# Minibinder mutations against a heme-degrading domain-containing protein

The target was a heme-degrading domain-containing protein from *Sugiyamaella lignohabitans*.

Target sequence: MVFTAEQLDQLREQEKETILPAFNSDVAWELGQIVRKNALKFPNSVLISITGANGLVLFQTTTRSGVTLDNQSWVERKRRVVTYFEKSSFLMGRSLEADNIGLDLFGKSDADYATHGGGFPIRVKGTDSLAGVVVVSGLKQEDDHAVAVESIKQYLATLA

Starting minibinder: MKELLDNIEKIGRKSTAQQLKELKEAARGRLIAAKDFDEERLRAVLAKFDAVIAEREEKERRAQ

This is the structural model for those sequences.
């Protein structure tokens, strides 16, 4: 079902609510632990990846045996959406559906870009550019997205 | 429309002026042919492309 304007606004608000005070390898490790804990609530085999803005892998692991190179391909395609369009892969996909346009308007292909939930921007207070990307792959796209968002919110809660 | 214009801004920072000109013409054709054609959407999209192309051309000129 195509998202309403209100539903799209909620996705935009999520990105405003998940801004970190800092991001580095130690943050990526701690966030990665939280993502894995949340993903383990599902019986699925899940691949988790956290990269810096330049694509350097800072954390990557699986929840259970059975993750394949297909999961790795999904991670890369979701990450490309987040890196290139600077918004979650879920927000991107839902906005394209609402506008009834495809990635080809921007010269991109779904072979290389996946506008499915699970890729989420890591932003740091006081900067305009992304600091990194978290990606979850292996659940239904709504759950991949929710795991990423909830994990960042939980990380932020540990800093209060 | 908000995300559409934002997406053009984002790719503008990551594309050459020539690439953006090619994308602009492809986008024009697609939006004109759309069943849900909207003249204001077309105008806004083309204006956004023109703005990012102009910025990119200036950067490219200064780099020479």
């Amino acid at each position: 079902m195509v998202f309403t304007a209100e539903q799209l606004d909620q996705l935009r608000e999520q990105e405003k609510e998940t801004i970190l005070p800092a991001f580095n390898s130690d943050v990526a490790w701690e966030l990665g632990q939280i993502v894995r804990k949340n993903a383990l609530k599902f019986p699925n085999s899940v691949l988790i990846s956290i990269t810096g803005a330049n694509g350097l892998v800072l954390f990557q692991t699986t929840t259970r045996s059975g993750v394949t190179l297909d999961n790795q391909s999904w991670v890369e395609r979701k990450r490309r959406v987040v890196t290139y369009f600077e918004k979650s892969s879920f927000l991107m996909g839902r906005s394209l559906e609402a506008d009834n346009i495809g990635l080809d308007l921007f010269g991109k292909s779904d072979a290389d870009y996946a506008t499915h939930g699970g890729g989420f921007p890591i932003r740091v207070k006081g900067t305009d550019s992304l600091a990194g990307v978290v990606v979850v792959s292996g659940l239904k796209q709504e759950d991949d997205h929710a795991v990423a968002v909830e994990s960042i919110k939980q990380y932020l809660a540990t800093l209060a | 429309m908000k995300e559409l214009l934002d997406n053009i801004e984002k790719i503008g920072r990551k594309s050459t002026a020539q690439q953006l000109k090619e994308l602009k013409e492809a986008a024009r054709g697609r939006l004109i042919a759309a069943k849900d054609f909207d003249e204001e959407r077309l105008r806004a999209v083309l204006a956004k492309f023109d703005a990012v192309i102009a910025e990119r051309e200036e950067k490219e000129r200064r780099a020479q």

All structures and outcomes described here came from computational prediction, and none was measured.

## The binder's first helix

The first candidate, Lys10Ser, sharply reduced predicted binding. In the starting design, the binder's Lys10 lay against the target's Phe85 and Glu86; with serine, the binder could not be placed reliably. Lysine's long hydrocarbon stem can cover an aromatic ring, and serine was probably too short to do so. The starting sequence remained the working design.

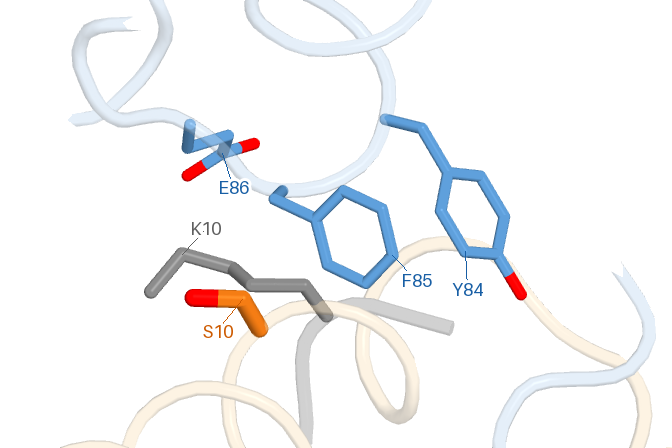
Lys10Ser near the target's Tyr84, Phe85 and Glu86, with the old side chain in gray, the new one in orange and target residues in blue. Each close-up shows one of several predicted models, with close polar atoms joined by dashes; only those that persist from model to model count as bonds in the text.

Arg13Lys was expected to reduce affinity greatly. The binder's Arg13 had formed a salt bridge with Glu86, in a target loop, and the mutant had no trustworthy binding geometry. Lysine kept the charge, so arginine's longer reach or broader hydrogen-bonding tip may have mattered.

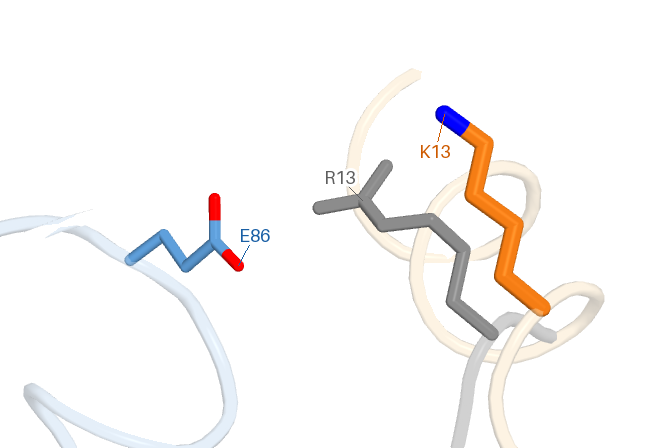
Arg13Lys beside the target's Glu86.

With Asn7Pro, predicted binding fell steeply. The binder's Asn7 had nestled against the target's Phe85, Met92 and Phe106 while hydrogen bonding to Lys87. No dependable complex emerged with proline, which lacks that side-chain amide and also tends to distort a helix.

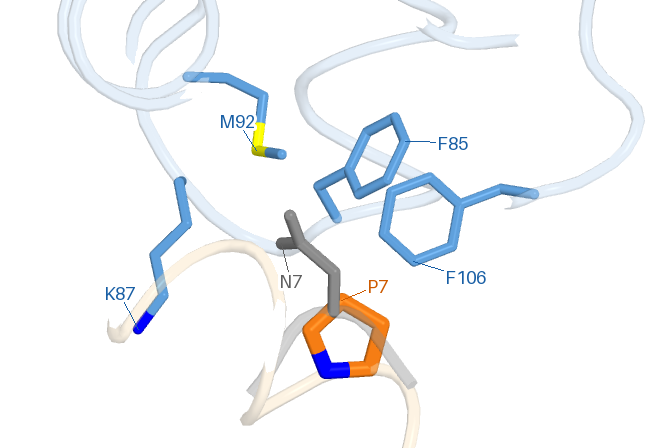
Asn7Pro among the target's Phe85, Lys87, Met92 and Phe106.

Leu4Ile reduced predicted binding. The binder's Leu4 had touched the target's Phe106, whereas isoleucine also reached Leu96, Asp99 and Ile101. Nearby contacts shifted too: the target's Lys87 lost its salt bridge to the binder's Glu3 and its hydrogen bond to Asn7, and the binder's Lys2 now sat near Lys87 instead of Arg12. The extra packing apparently did not make up for the disturbed polar network.

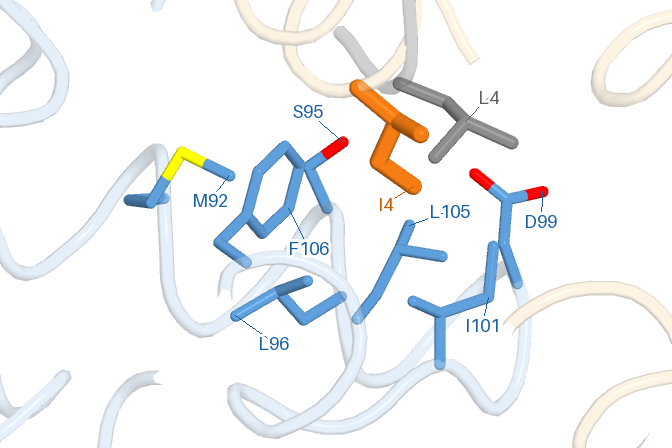
Leu4Ile near the target's Leu96, Asp99, Ile101 and Phe106.

Predicted binding was essentially unchanged by Lys10Leu, and the mutation was not kept. Leucine rested on the target's Phe85 and Glu86 as lysine had, although the salt bridges from the binder's Asp6 to Lys87 and from Arg13 to Glu86 disappeared. Set beside serine, this suggested that position 10 needed nonpolar bulk more than charge.

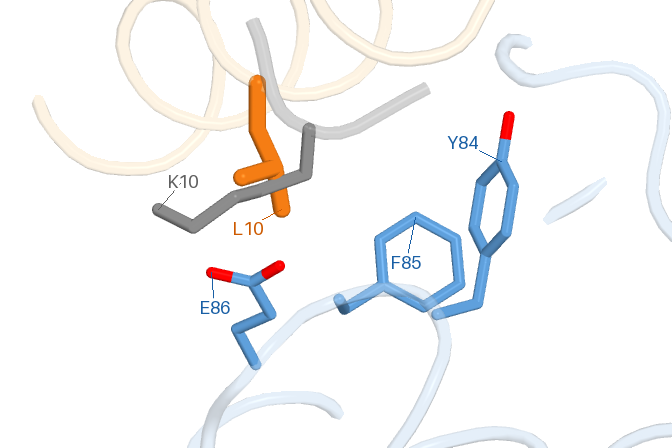
Lys10Leu against the target's Tyr84, Phe85 and Glu86.

## Contacts around the target's Asp99 and Met92

Arg41Asn, in the binder's third helix, brought a large reduction in predicted binding. Arginine had donated a hydrogen bond to the backbone of the target's Asp99. Asparagine may have been too short to bridge that gap, though the modelled complex was too uncertain to show it.

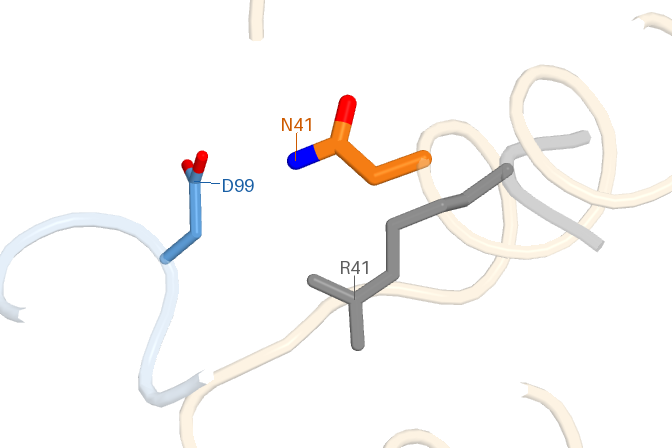
Arg41Asn opposite the target's Asp99.

Back in the first helix, Asn7Ile was expected to reduce affinity, and it left the binder's position unresolved. Isoleucine might have seemed a natural partner for the target's Phe85, Met92 and Phe106, but like proline it could not replace asparagine's hydrogen bond to Lys87.

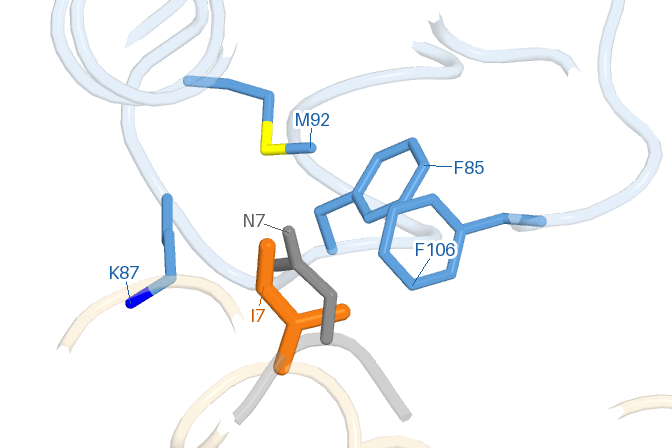
Asn7Ile with the target's Phe85, Lys87, Met92 and Phe106.

Arg41Gln lowered predicted binding. Glutamine preserved the hydrogen bond to the target's Asp99 backbone. Elsewhere, the binder's Leu31 met the target's Leu105, and Lys10 gained a hydrogen bond to the Glu86 backbone while approaching the like-charged Lys87. The contacts did not clearly explain the loss, but both amides tried at position 41 lacked arginine's length and positive charge, which may have suited this acidic stretch of the target.

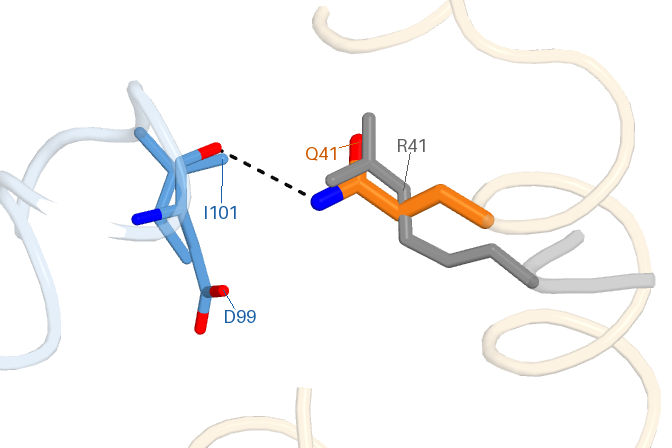
Arg41Gln near the target's Asp99 and Ile101.

Predicted binding dropped heavily with Asn7Leu, for which no convincing arrangement of the two chains was found. Leucine resembles asparagine in shape but cannot hydrogen bond to the target's Lys87. Together, the substitutions at position 7 suggested that this largely hydrophobic site still needed a compact polar group.

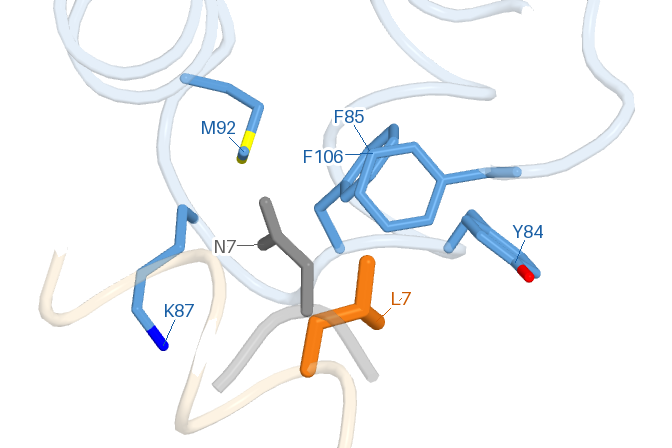
Asn7Leu amid the target's Tyr84, Phe85, Lys87, Met92 and Phe106.

## The target's aromatic surface and its edges

Leu23Phe, in the binder's second helix, was expected to reduce affinity severely. Leucine had sat against the target's Phe106, and the mutant could not be docked with any certainty. Aromatic rings often pair well, but there may have been no room for another here.

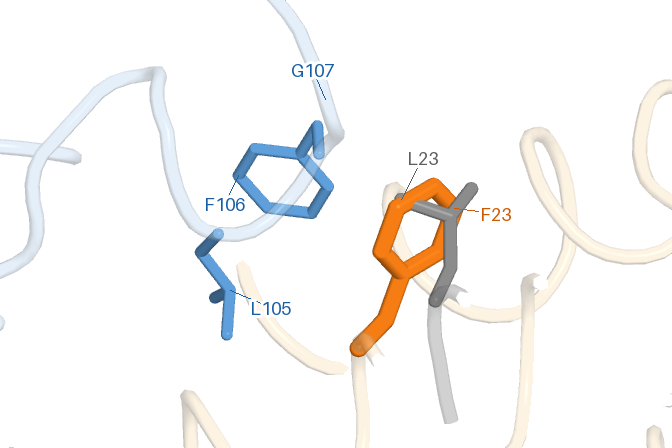
Leu23Phe beside the target's Leu105, Phe106 and Gly107.

A turn further along, Ala27Leu also greatly reduced predicted binding. The binder's alanine had made direct contact with the target's Leu105, implying a close approach between the helices. Leucine gave no reliable complex, plausibly because its bulk held them apart.

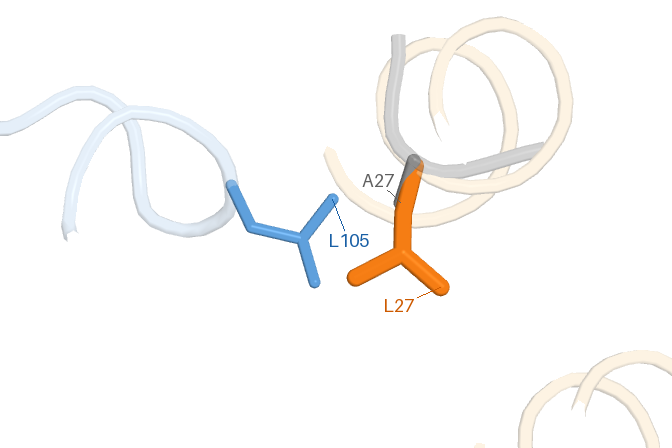
Ala27Leu facing the target's Leu105.

For Lys10Arg, predicted binding was reduced. Arginine kept contact with the target's Glu86, added a salt bridge to it and hydrogen bonded to the Phe85 backbone. However, it gave up lysine's packing against Phe85 and brought its charge close to the target's Lys87. This fitted the idea that covering Phe85, as lysine and leucine both did, was the main job of position 10.

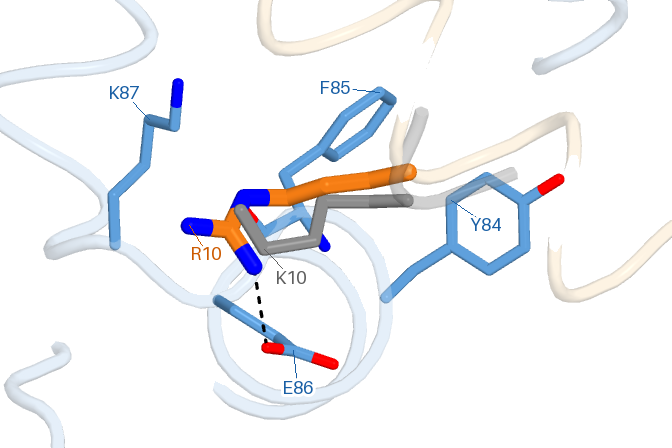
Lys10Arg near the target's Tyr84, Phe85, Glu86 and Lys87.

## The binder's loops

Ala34Arg was expected to enhance affinity, and this candidate became the working design. Alanine, in the loop after the binder's second helix, had made no persistent contact. Arginine reached a target loop and hydrogen bonded to the backbone of Asn100, while the binder's Leu31 settled against the target's Leu105. These additions seemed to outweigh the loss of the binder's Glu3 packing against Lys87 and its Arg13 salt bridge to Glu86.

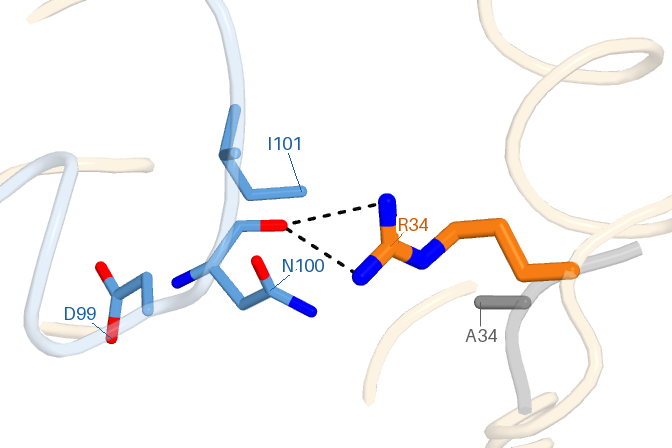
Ala34Arg alongside the target's Asp99, Asn100 and Ile101.

Adding Ser15Met improved predicted binding, and the working design now carried both mutations. Neither serine nor methionine, in the loop after the binder's first helix, touched the target consistently. The only contact gained was between the binder's Arg30 and the target's Leu105, one already seen in the starting design. Any benefit may have been indirect, since the contacts offered little explanation.

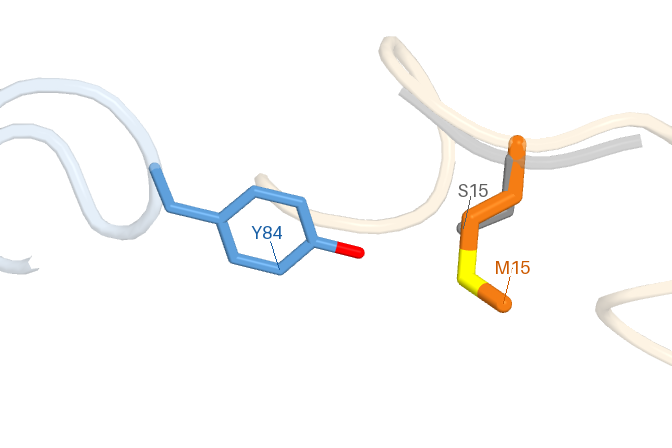
Ser15Met in the vicinity of the target's Tyr84.

## The helical face and the Asn100 edge

Leu23Ile cut predicted binding drastically. Where leucine had met the target's Phe106, isoleucine only grazed Leu105. The binder's Arg34 gained packing against Asn100, but its Glu3 lost packing against the target's Arg12, and its Lys10 against Phe85. Taken with the phenylalanine result, this pointed to a need for leucine's particular shape, beyond hydrophobicity alone.

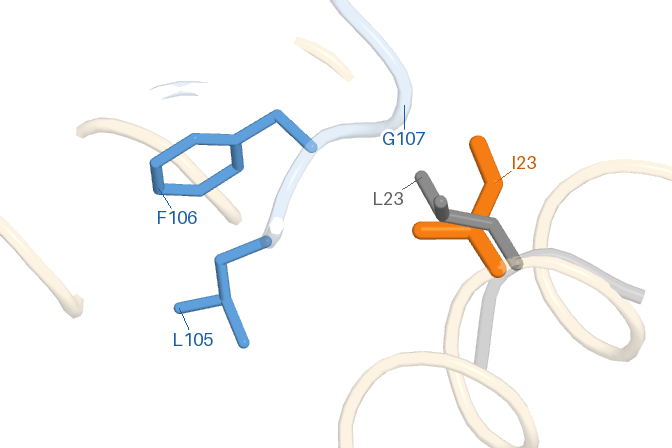
Leu23Ile near the target's Leu105, Phe106 and Gly107.

A large reduction in predicted binding followed Ile11Met. In the working design, the binder's Ile11 leaned on the target's Tyr84 and Phe85; with methionine, the binding mode was uncertain. A stiff, branched side chain may have fitted those rings better than a long, flexible one.

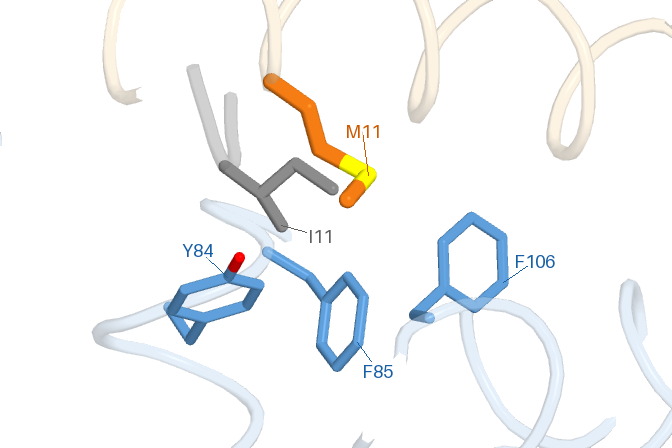
Ile11Met next to the target's Tyr84, Phe85 and Phe106.

Glu3Gln was expected to reduce affinity by a wide margin. The binder's Glu3 had formed salt bridges with the target's Arg12 and Lys87, and also lay against Leu91 and Ser95. Glutamine has nearly the same shape yet produced no credible complex, making the missing negative charge the likely cause.

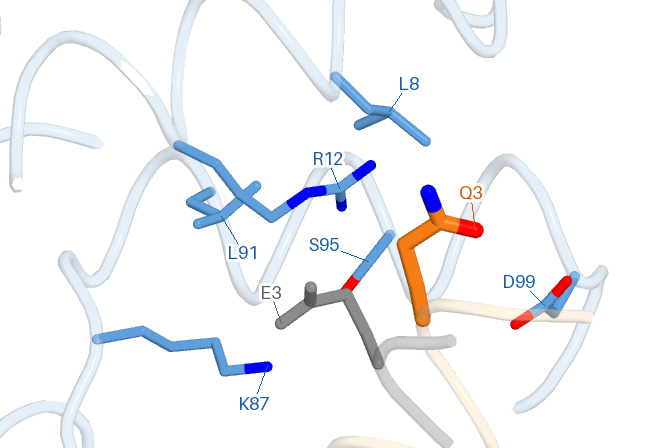
Glu3Gln among the target's Arg12, Lys87, Leu91 and Ser95.

Arg34His left predicted binding about the same, so arginine stayed. Histidine maintained the hydrogen bond to the target's Asn100 backbone and also packed against that residue. The binder's Lys2 gained a salt bridge to the target's Asp9, while its Arg30 lost a hydrogen bond to the Asp104 backbone. Reaching Asn100 with a hydrogen-bonding group seemed to matter more than arginine's charge.

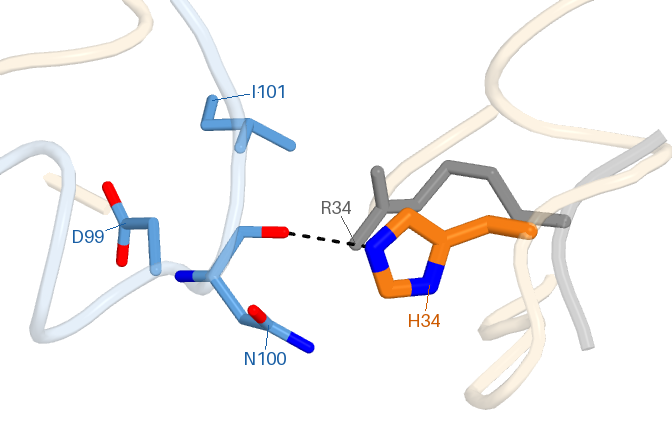
Arg34His by the target's Asp99, Asn100 and Ile101.

## The interface as a whole

The best design combined Ala34Arg and Ser15Met. Its interface was modelled with confidence, and its predicted binding was greatly improved over the start.

Final sequence: MKELLDNIEKIGRKMTAQQLKELKEAARGRLIARKDFDEERLRAVLAKFDAVIAEREEKERRAQ

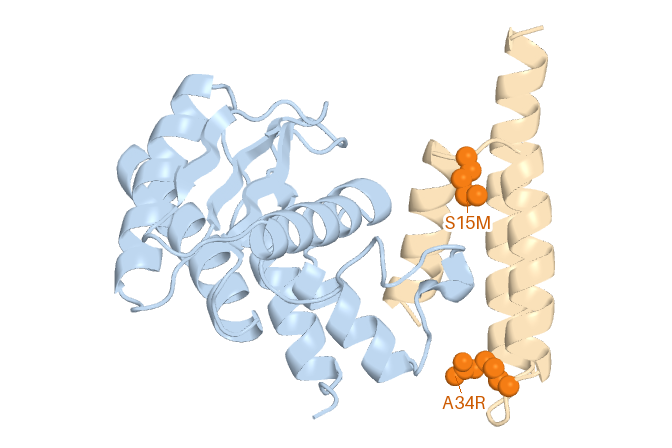
The final complex, with the target in pale blue, the binder in pale orange and the side chains that differ from the start as orange spheres.

The predictions favored a closely fitted nonpolar surface over the target's Tyr84, Phe85, Leu105 and Phe106. On the binder, that meant leucine at 4 and 23, isoleucine at 11, a small alanine at 27, and lysine or leucine at 10 to cover Phe85.

Around that surface, they favored specific polar partners: the binder's Glu3 between the target's Arg12 and Lys87, Asn7 bonded to Lys87, and Arg41 reaching the Asp99 backbone. Arginine or histidine at binder position 34 extended the interface to Asn100. Methionine was preferred to serine at 15, and arginine to lysine at 13, although neither held a steady target contact in the final design.

The changes to avoid, on these predictions, were neutralizing Glu3, making position 7 nonpolar, shortening Arg41, putting serine or arginine at 10, adding bulk at 23 or 27, and altering the branching at 4, 11 or 23. Even conservative swaps were often costly, and extra contacts did not reliably improve predicted binding when existing ones were displaced.